The binder covered a largely hydrophobic stretch of DNA damage-induced apoptosis suppressor protein, made of short helices and the loops between them. It was a helical minibinder of 67 residues, and its third helix lay along this surface.

The target sequence was: MNRRRKFLLASVLALQNSSFIYPSCQKCFSRIILVSKRSNCPKCGSTGESGNANYRYKLSLKVAESNKLFVITVFGSCLDTFFGLTATGLHRYIQDPNKIPETLDNDTTQNLLTKAVETCFVGQSFIFGVTNFENQPGQGSDASNFLQQCSDHKRKAKALVACQIVLPDPATQDAKRK

The binder began as: MDYIEEIREIFREFGYSEEEFEEVIRRARRTGRVIILVIYLFDYMKEKGDREAQREVLEEMIRAIRQ

A model of the two together, with the target as the first chain:
Amino acid sequence: MNRRRKFLLASVLALQNSSFIYPSCQKCFSRIILVSKRSNCPKCGSTGESGNANYRYKLSLKVAESNKLFVITVFGSCLDTFFGLTATGLHRYIQDPNKIPETLDNDTTQNLLTKAVETCFVGQSFIFGVTNFENQPGQGSDASNFLQQCSDHKRKAKALVACQIVLPDPATQDAKRK
Amino acid sequence: MDYIEEIREIFREFGYSEEEFEEVIRRARRTGRVIILVIYLFDYMKEKGDREAQREVLEEMIRAIRQ
Repeated sequence: MNRRRKFLLASVLALQNSSFIYPSCQKCFSRIILVSKRSNCPKCGSTGESGNANYRYKLSLKVAESNKLFVITVFGSCLDTFFGLTATGLHRYIQDPNKIPETLDNDTTQNLLTKAVETCFVGQSFIFGVTNFENQPGQGSDASNFLQQCSDHKRKAKALVACQIVLPDPATQDAKRK
Repeated sequence: MDYIEEIREIFREFGYSEEEFEEVIRRARRTGRVIILVIYLFDYMKEKGDREAQREVLEEMIRAIRQ
């Protein structure tokens, strides 16, 4: 079993990002570069048309669990049900001039979306399926990670990655007093 | 712009009570579907000048949250 996943029940305190989708490589899911009408994945070398690019959700949240602070970045299609669209679908909706009211400029549209995401997540608890809960990598790239860890000017929350987020059931919510 | 307040005014305009509005918002929060409300608000605003179409968007919003 090489798939270690830990589930955390945590309360969301704040959004840490305001750009919730990114163009992603269909093969490796890394961020791709869009230049004019072309796309290019710098990690795996895939190329394509910018208009056909896939998008992926990225949501970074400051959370609290048992008085510990974490920053959890949630990736991928587990966010589809919260947004009501795939990330590619949301990108196309926002870019379609027939869908966005002409009375809204881009800044207002982005502010409304950010406020909606904040309303959905901040002040509520979720179960996060984290994939890098302290069993990886600080050992793997010693000098760089060591220097990063030693720069204590950021006594901040640990950075975790999740590919699952779900609402807790009512029994779990009632049991928060433990 | 506070989109929840915009939706409150839309509910009031179409004759829904404050309690009905608050129930829809609470359910949207509990089911993780408050972001969809912005999409419905955009759809509603696109139908400016067509009150029947606006009513249909509002009713679809409510159905989506309650299902």

However believable they look, the structures and binding effects here were all computed, never measured. Each step altered only the binder and was compared with the working design, the best one up to then.

The first step, p.Val34Asn, was predicted to impair binding severely. Val34 had rested against the target's Thr119 and Cys120, and with asparagine the binder could not be placed reliably. A polar amide probably suited this snug, mostly nonpolar spot poorly.

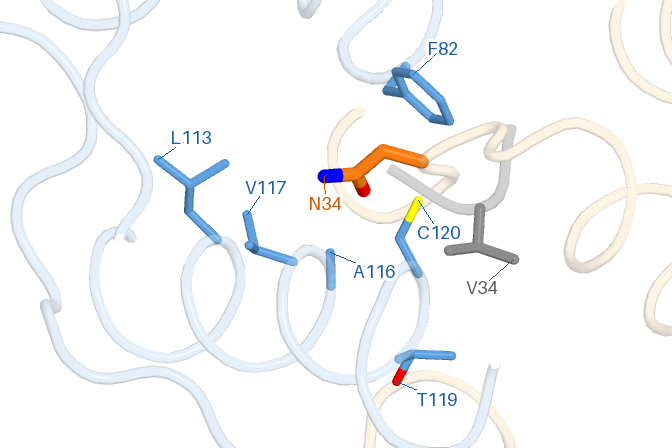
The p.Val34Asn variant laid onto the earlier pose near Thr119 and Cys120, with the old side chain gray, the new one orange and target residues blue. These views use one predicted model apiece and draw its polar contacts as dashes; a bond that most other predictions lack is treated as absent in the text.

Next came p.Arg29Thr, p.Ile39Val, p.Phe42Val and p.Lys46His, which together ranked far worse, again without a trustworthy pose. Phe42 had filled a hydrophobic patch that included the target's Ile100, Pro101 and Leu104, and Lys46 had formed a salt bridge with its Glu102. Shrinking the ring to valine was a plausible cause, though no change was isolated.

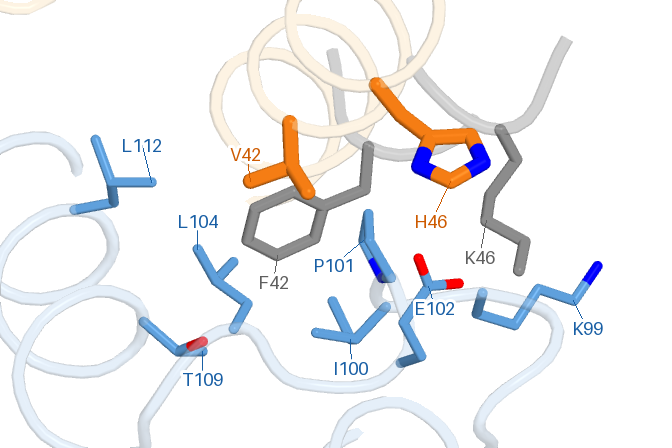
Changes p.Phe42Val and p.Lys46His beside target Ile100, Pro101, Glu102 and Leu104.

With p.Ile36Asn, the design came out far behind in the prediction. Isoleucine had lain against the target's Gly84, whereas asparagine only grazed it, and neighboring Ile35 lost target Cys120. The local packing seemed to have loosened.

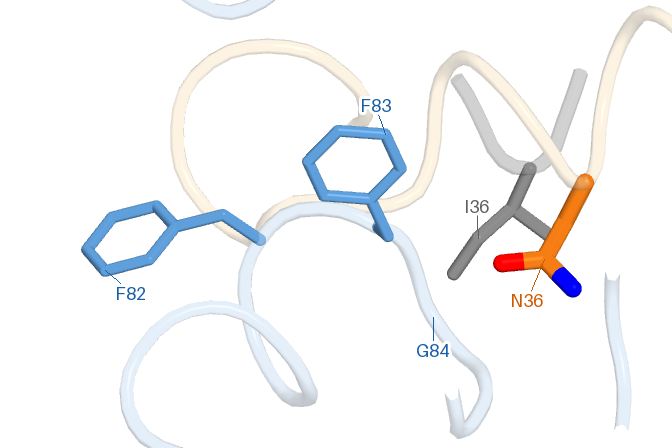
Change p.Ile36Asn near target Phe82, Phe83 and Gly84.

At the same position, p.Ile36Val was predicted to be harmless, though no gain, and was not kept. Valine also only brushed target Gly84, so that contact alone could not explain asparagine's result. Branching close to the backbone, which valine shares with isoleucine, may have mattered more.

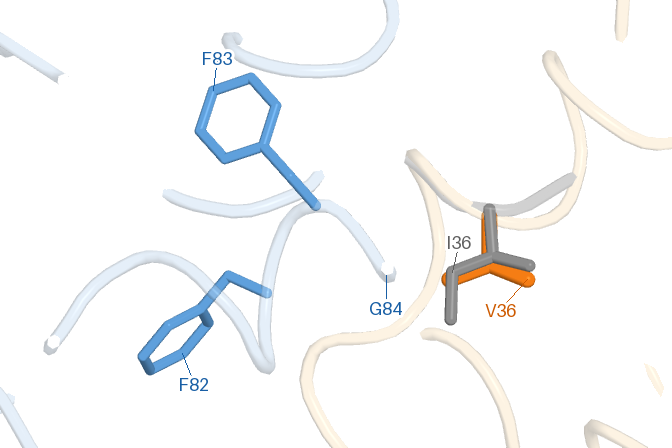
Change p.Ile36Val near target Phe82, Phe83 and Gly84.

The change p.Asp43Met was computed to be strongly unfavorable. Aspartate had hydrogen-bonded to the target's Tyr93, and methionine merely leaned on it. The binder's Ile39 also left that tyrosine, suggesting that the bond had helped align the helix.

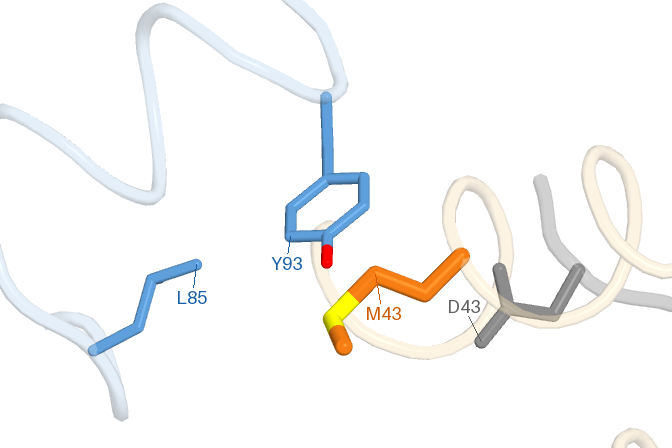
Change p.Asp43Met with target Leu85 and Tyr93.

In the second helix, p.Thr31Val ranked worse. Both side chains hardly reached the target's Leu167, but the pose moved. Arg29 gained hydrogen bonds to target Val122 and Gln124, while Ile35 lost target Ala116, Val117 and Cys120, apparently a poor trade.

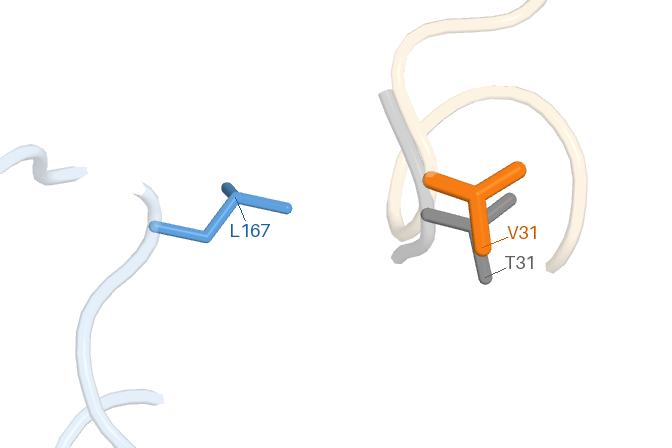
Change p.Thr31Val near target Leu167.

A step combining p.Arg30His, p.Arg33Gln, p.Ile35Ala and p.Val38His was predicted to be very harmful, and yielded no dependable pose. Of the four original residues, only Ile35 had been well packed, against the target's Phe83 and the helix bearing Val117. Alanine probably left a hollow there, although the other changes may have contributed.

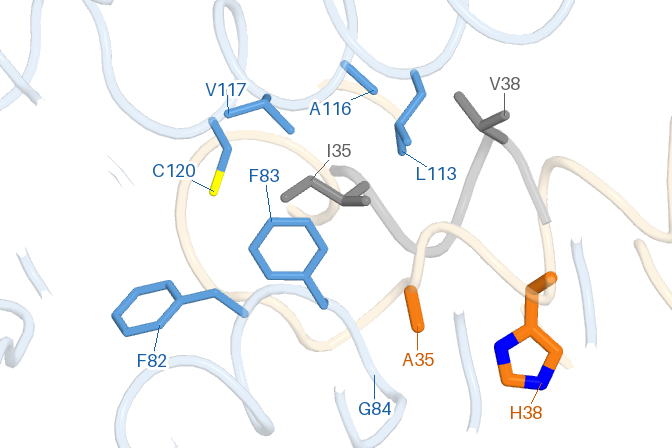
Changes p.Ile35Ala and p.Val38His, laid onto the earlier pose among target Phe83, Leu113, Ala116 and Val117.

Then p.Glu47Ala was predicted to improve binding, and it entered the working design. Neither residue touched the target steadily. Elsewhere, Tyr3 gained a hydrogen bond to target Thr119, while Val34 and Ile35 lost some packing. Alanine may have steadied the helix, but the contacts gave no direct explanation.

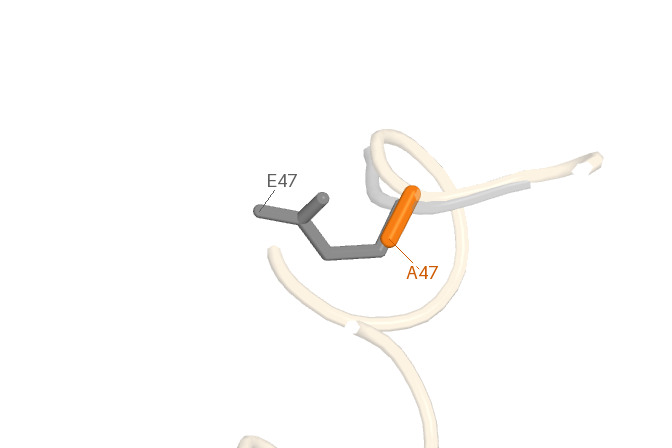
Change p.Glu47Ala, with no target residue near enough to draw.

On that background, p.Ile39Glu ranked much worse. Glutamate still met the target's Tyr93, but the pose shifted and the binder's N-terminus rearranged, with Asp2 pairing with target Lys115. A charge was probably costly so near the target's Leu85 and Leu90.

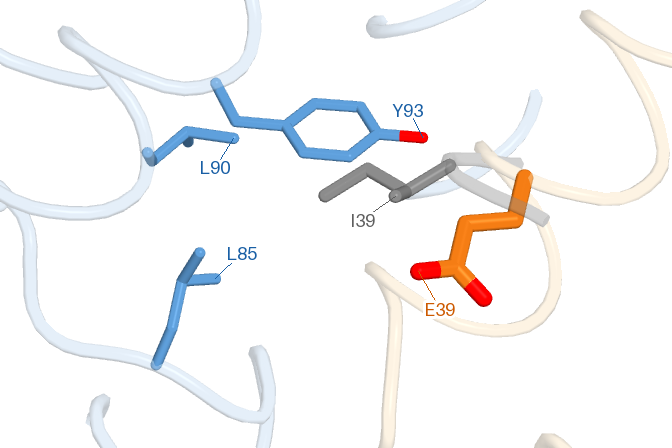
Change p.Ile39Glu with target Leu85, Leu90 and Tyr93.

The set p.Arg33Lys, p.Val34Ala, p.Ile39Leu and p.Arg51Glu came out ahead in the prediction, and all four were carried forward. Ala34 sat against the target's Ala116 and Thr119, where valine had met Ala116 and Cys120. Leu39 kept the packing on target Tyr93 and added a hydrogen bond to it through its own backbone. Lys33 stayed marginal and Glu51 made no steady contact. The helix may have seated better, but no single change could be credited.

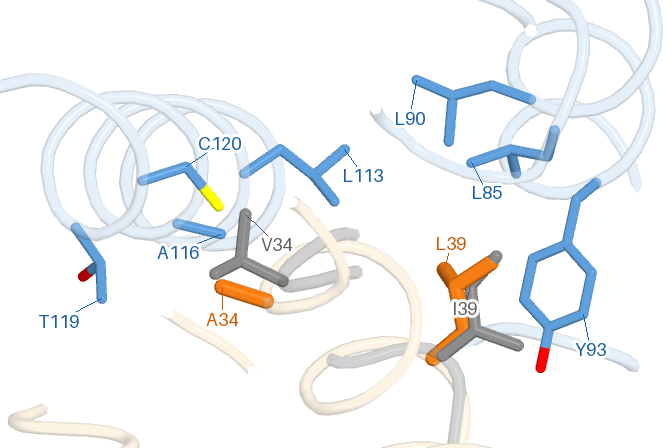
Changes p.Val34Ala and p.Ile39Leu with target Tyr93, Ala116, Thr119 and Cys120.

Together, p.Tyr3Phe, p.Ala34Phe, p.Leu39Ile and p.Phe42Met were computed to be highly unfavorable. Without its hydroxyl, residue 3 lost the bond to target Thr119, and Met42 failed to reach target Thr109 and Leu112 as the ring had. Ile39 kept its hold on target Tyr93, while Phe34 added target Cys120 but may have crowded the site.

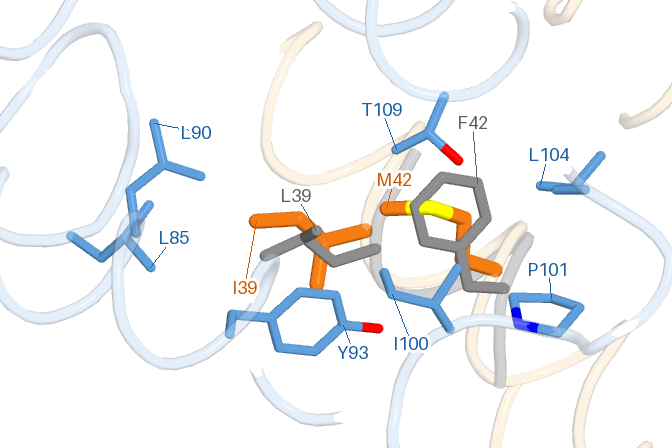
Changes p.Phe42Met and p.Leu39Ile with target Tyr93, Ile100, Pro101, Leu104 and Thr109.

On its own, p.Ile35Trp was predicted to impair binding greatly. Isoleucine had nestled among the target's Phe83, Leu85, Leu90 and Val117. Tryptophan exchanged Leu85 and Val117 for target Leu113, Ala116 and Cys120, and the binder's Tyr3 lost its hydrogen bond. The large ring probably pushed the helix out of its seat.

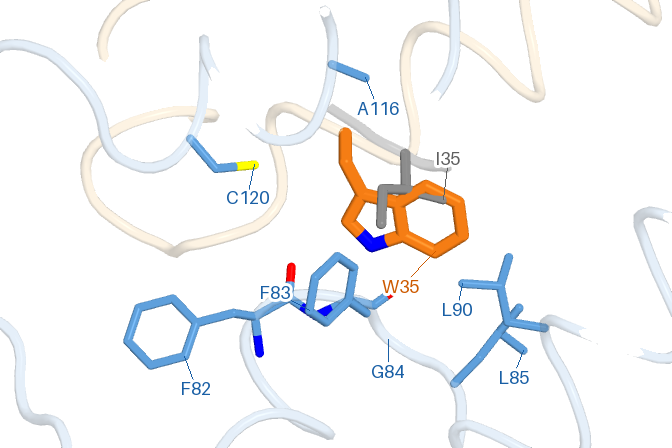
Change p.Ile35Trp among target Phe83, Leu85, Leu90, Ala116 and Cys120.

The combination p.Ile35Tyr, p.Phe42Ile, p.Asp43Leu and p.Met45Ser fell far behind in the prediction, with no credible pose. It disturbed both main hydrophobic contacts, removed the group bonding to target Tyr93 and shortened the side chain covering target Pro101 and Leu104. Any of these might have been responsible.

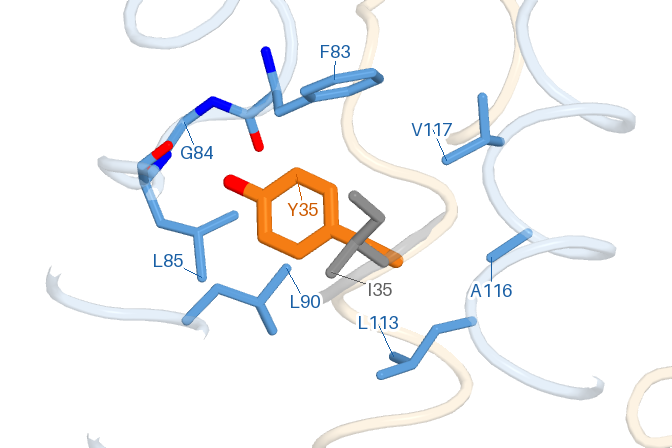
Change p.Ile35Tyr, laid onto the earlier pose among target Phe83, Leu85, Leu90 and Val117.

Another step brought p.Met1Glu, p.Arg29Ala, p.Ile36Thr and p.Asp43Ser, which ranked about level and were not adopted. Ala29 gave up the hydrogen bonds to the backbone of target Thr119 and Val122, and residues 1 and 36 kept only faint contacts, so these interactions looked dispensable. Ser43 preserved the bond to target Tyr93, and threonine, though polar, retained the branching at position 36.

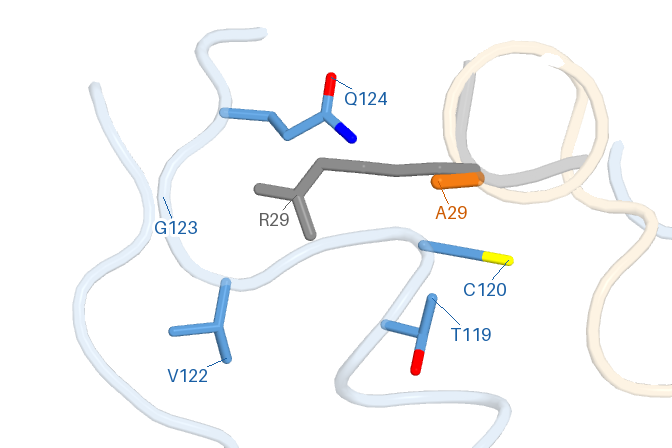
Change p.Arg29Ala near target Thr119, Val122 and Gln124.

The changes p.Ala34Trp, p.Ile36Gln, p.Leu39Phe and p.Lys46Leu were predicted to be harmful as a group. Trp34, Gln36 and Phe39 each reached additional target residues, but Leu46 lost lysine's hydrogen bond to the backbone of target Asn98. The bonds from Tyr3 and the backbone of residue 39 went too. Extra bulk apparently did not compensate.

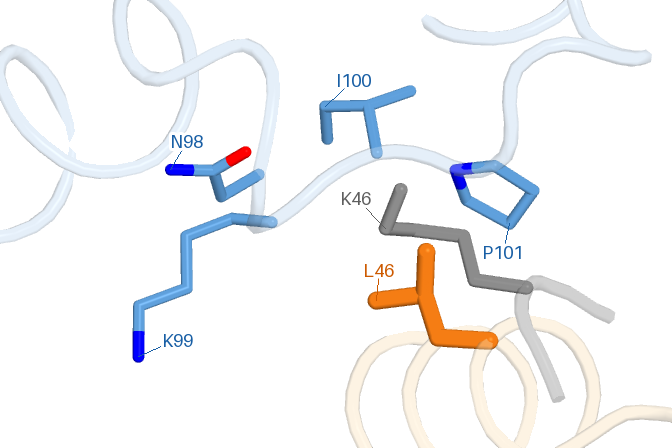
Change p.Lys46Leu beside target Asn98, Lys99, Ile100 and Pro101.

With p.Arg29His, p.Lys33Gln, p.Ile36Leu and p.Phe42Arg, the design ranked far worse. Arg42 hydrogen-bonded to the target's Asn106 and Thr109 and to the backbone of its Ile94 and Lys99, but lost its Leu112. His29 shed hydrogen bonds, while Gln33 and Leu36 made only glancing contact. A charge in the hydrophobic patch was the likeliest cause, though it was not tested alone.

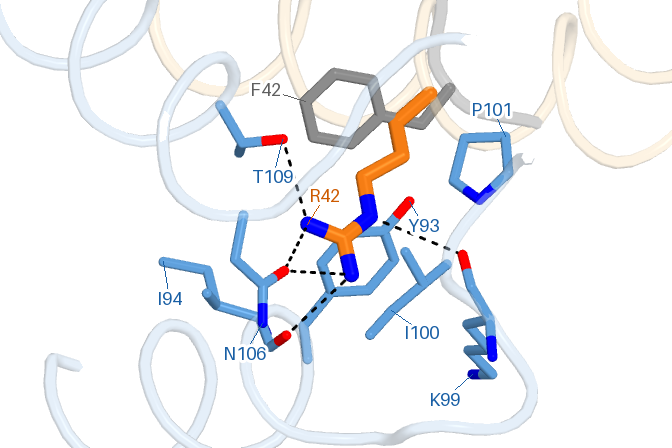
Change p.Phe42Arg with target Ile94, Lys99, Ile100, Pro101, Asn106 and Thr109.

The best design overall carried p.Glu47Ala together with p.Arg33Lys, p.Val34Ala, p.Ile39Leu and p.Arg51Glu. It ranked far better than the start, with a confidently predicted interface.

Its sequence was: MDYIEEIREIFREFGYSEEEFEEVIRRARRTGKAIILVLYLFDYMKAKGDEEAQREVLEEMIRAIRQ

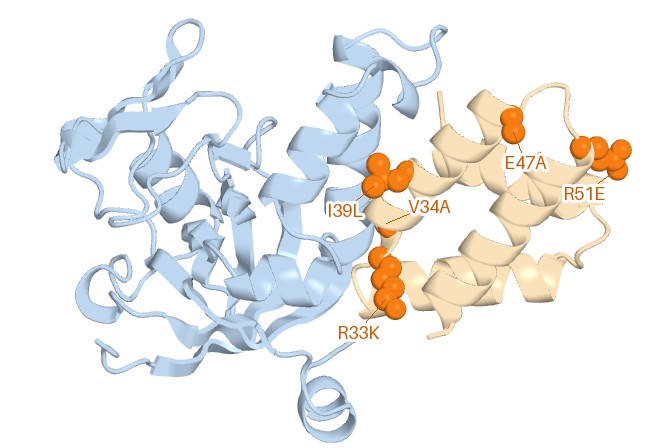
The whole final complex, with the target pale blue, the binder pale orange and side chains that differ from the start as orange spheres.

For this target, the predictions favored a helix with two hydrophobic anchors. One was isoleucine at binder position 35, among target Phe83, Leu85, Leu90 and Val117. The other was phenylalanine at 42, against target Ile100, Pro101, Leu104 and Leu112, although its replacements came only in groups. Between them, target Tyr93 was best served by an aliphatic residue at 39 and a small hydrogen-bonding one, aspartate or serine, at 43.

They also favored a small nonpolar residue at 34, a beta-branched one at 36, threonine over valine at 31 and alanine at 47. Tyr3 and Lys46 supplied hydrogen bonds at the edges, on less direct evidence. The choices to avoid, by these predictions, were asparagine at 34 or 36, tryptophan at 35, glutamate at 39 and a greasy side chain at 43.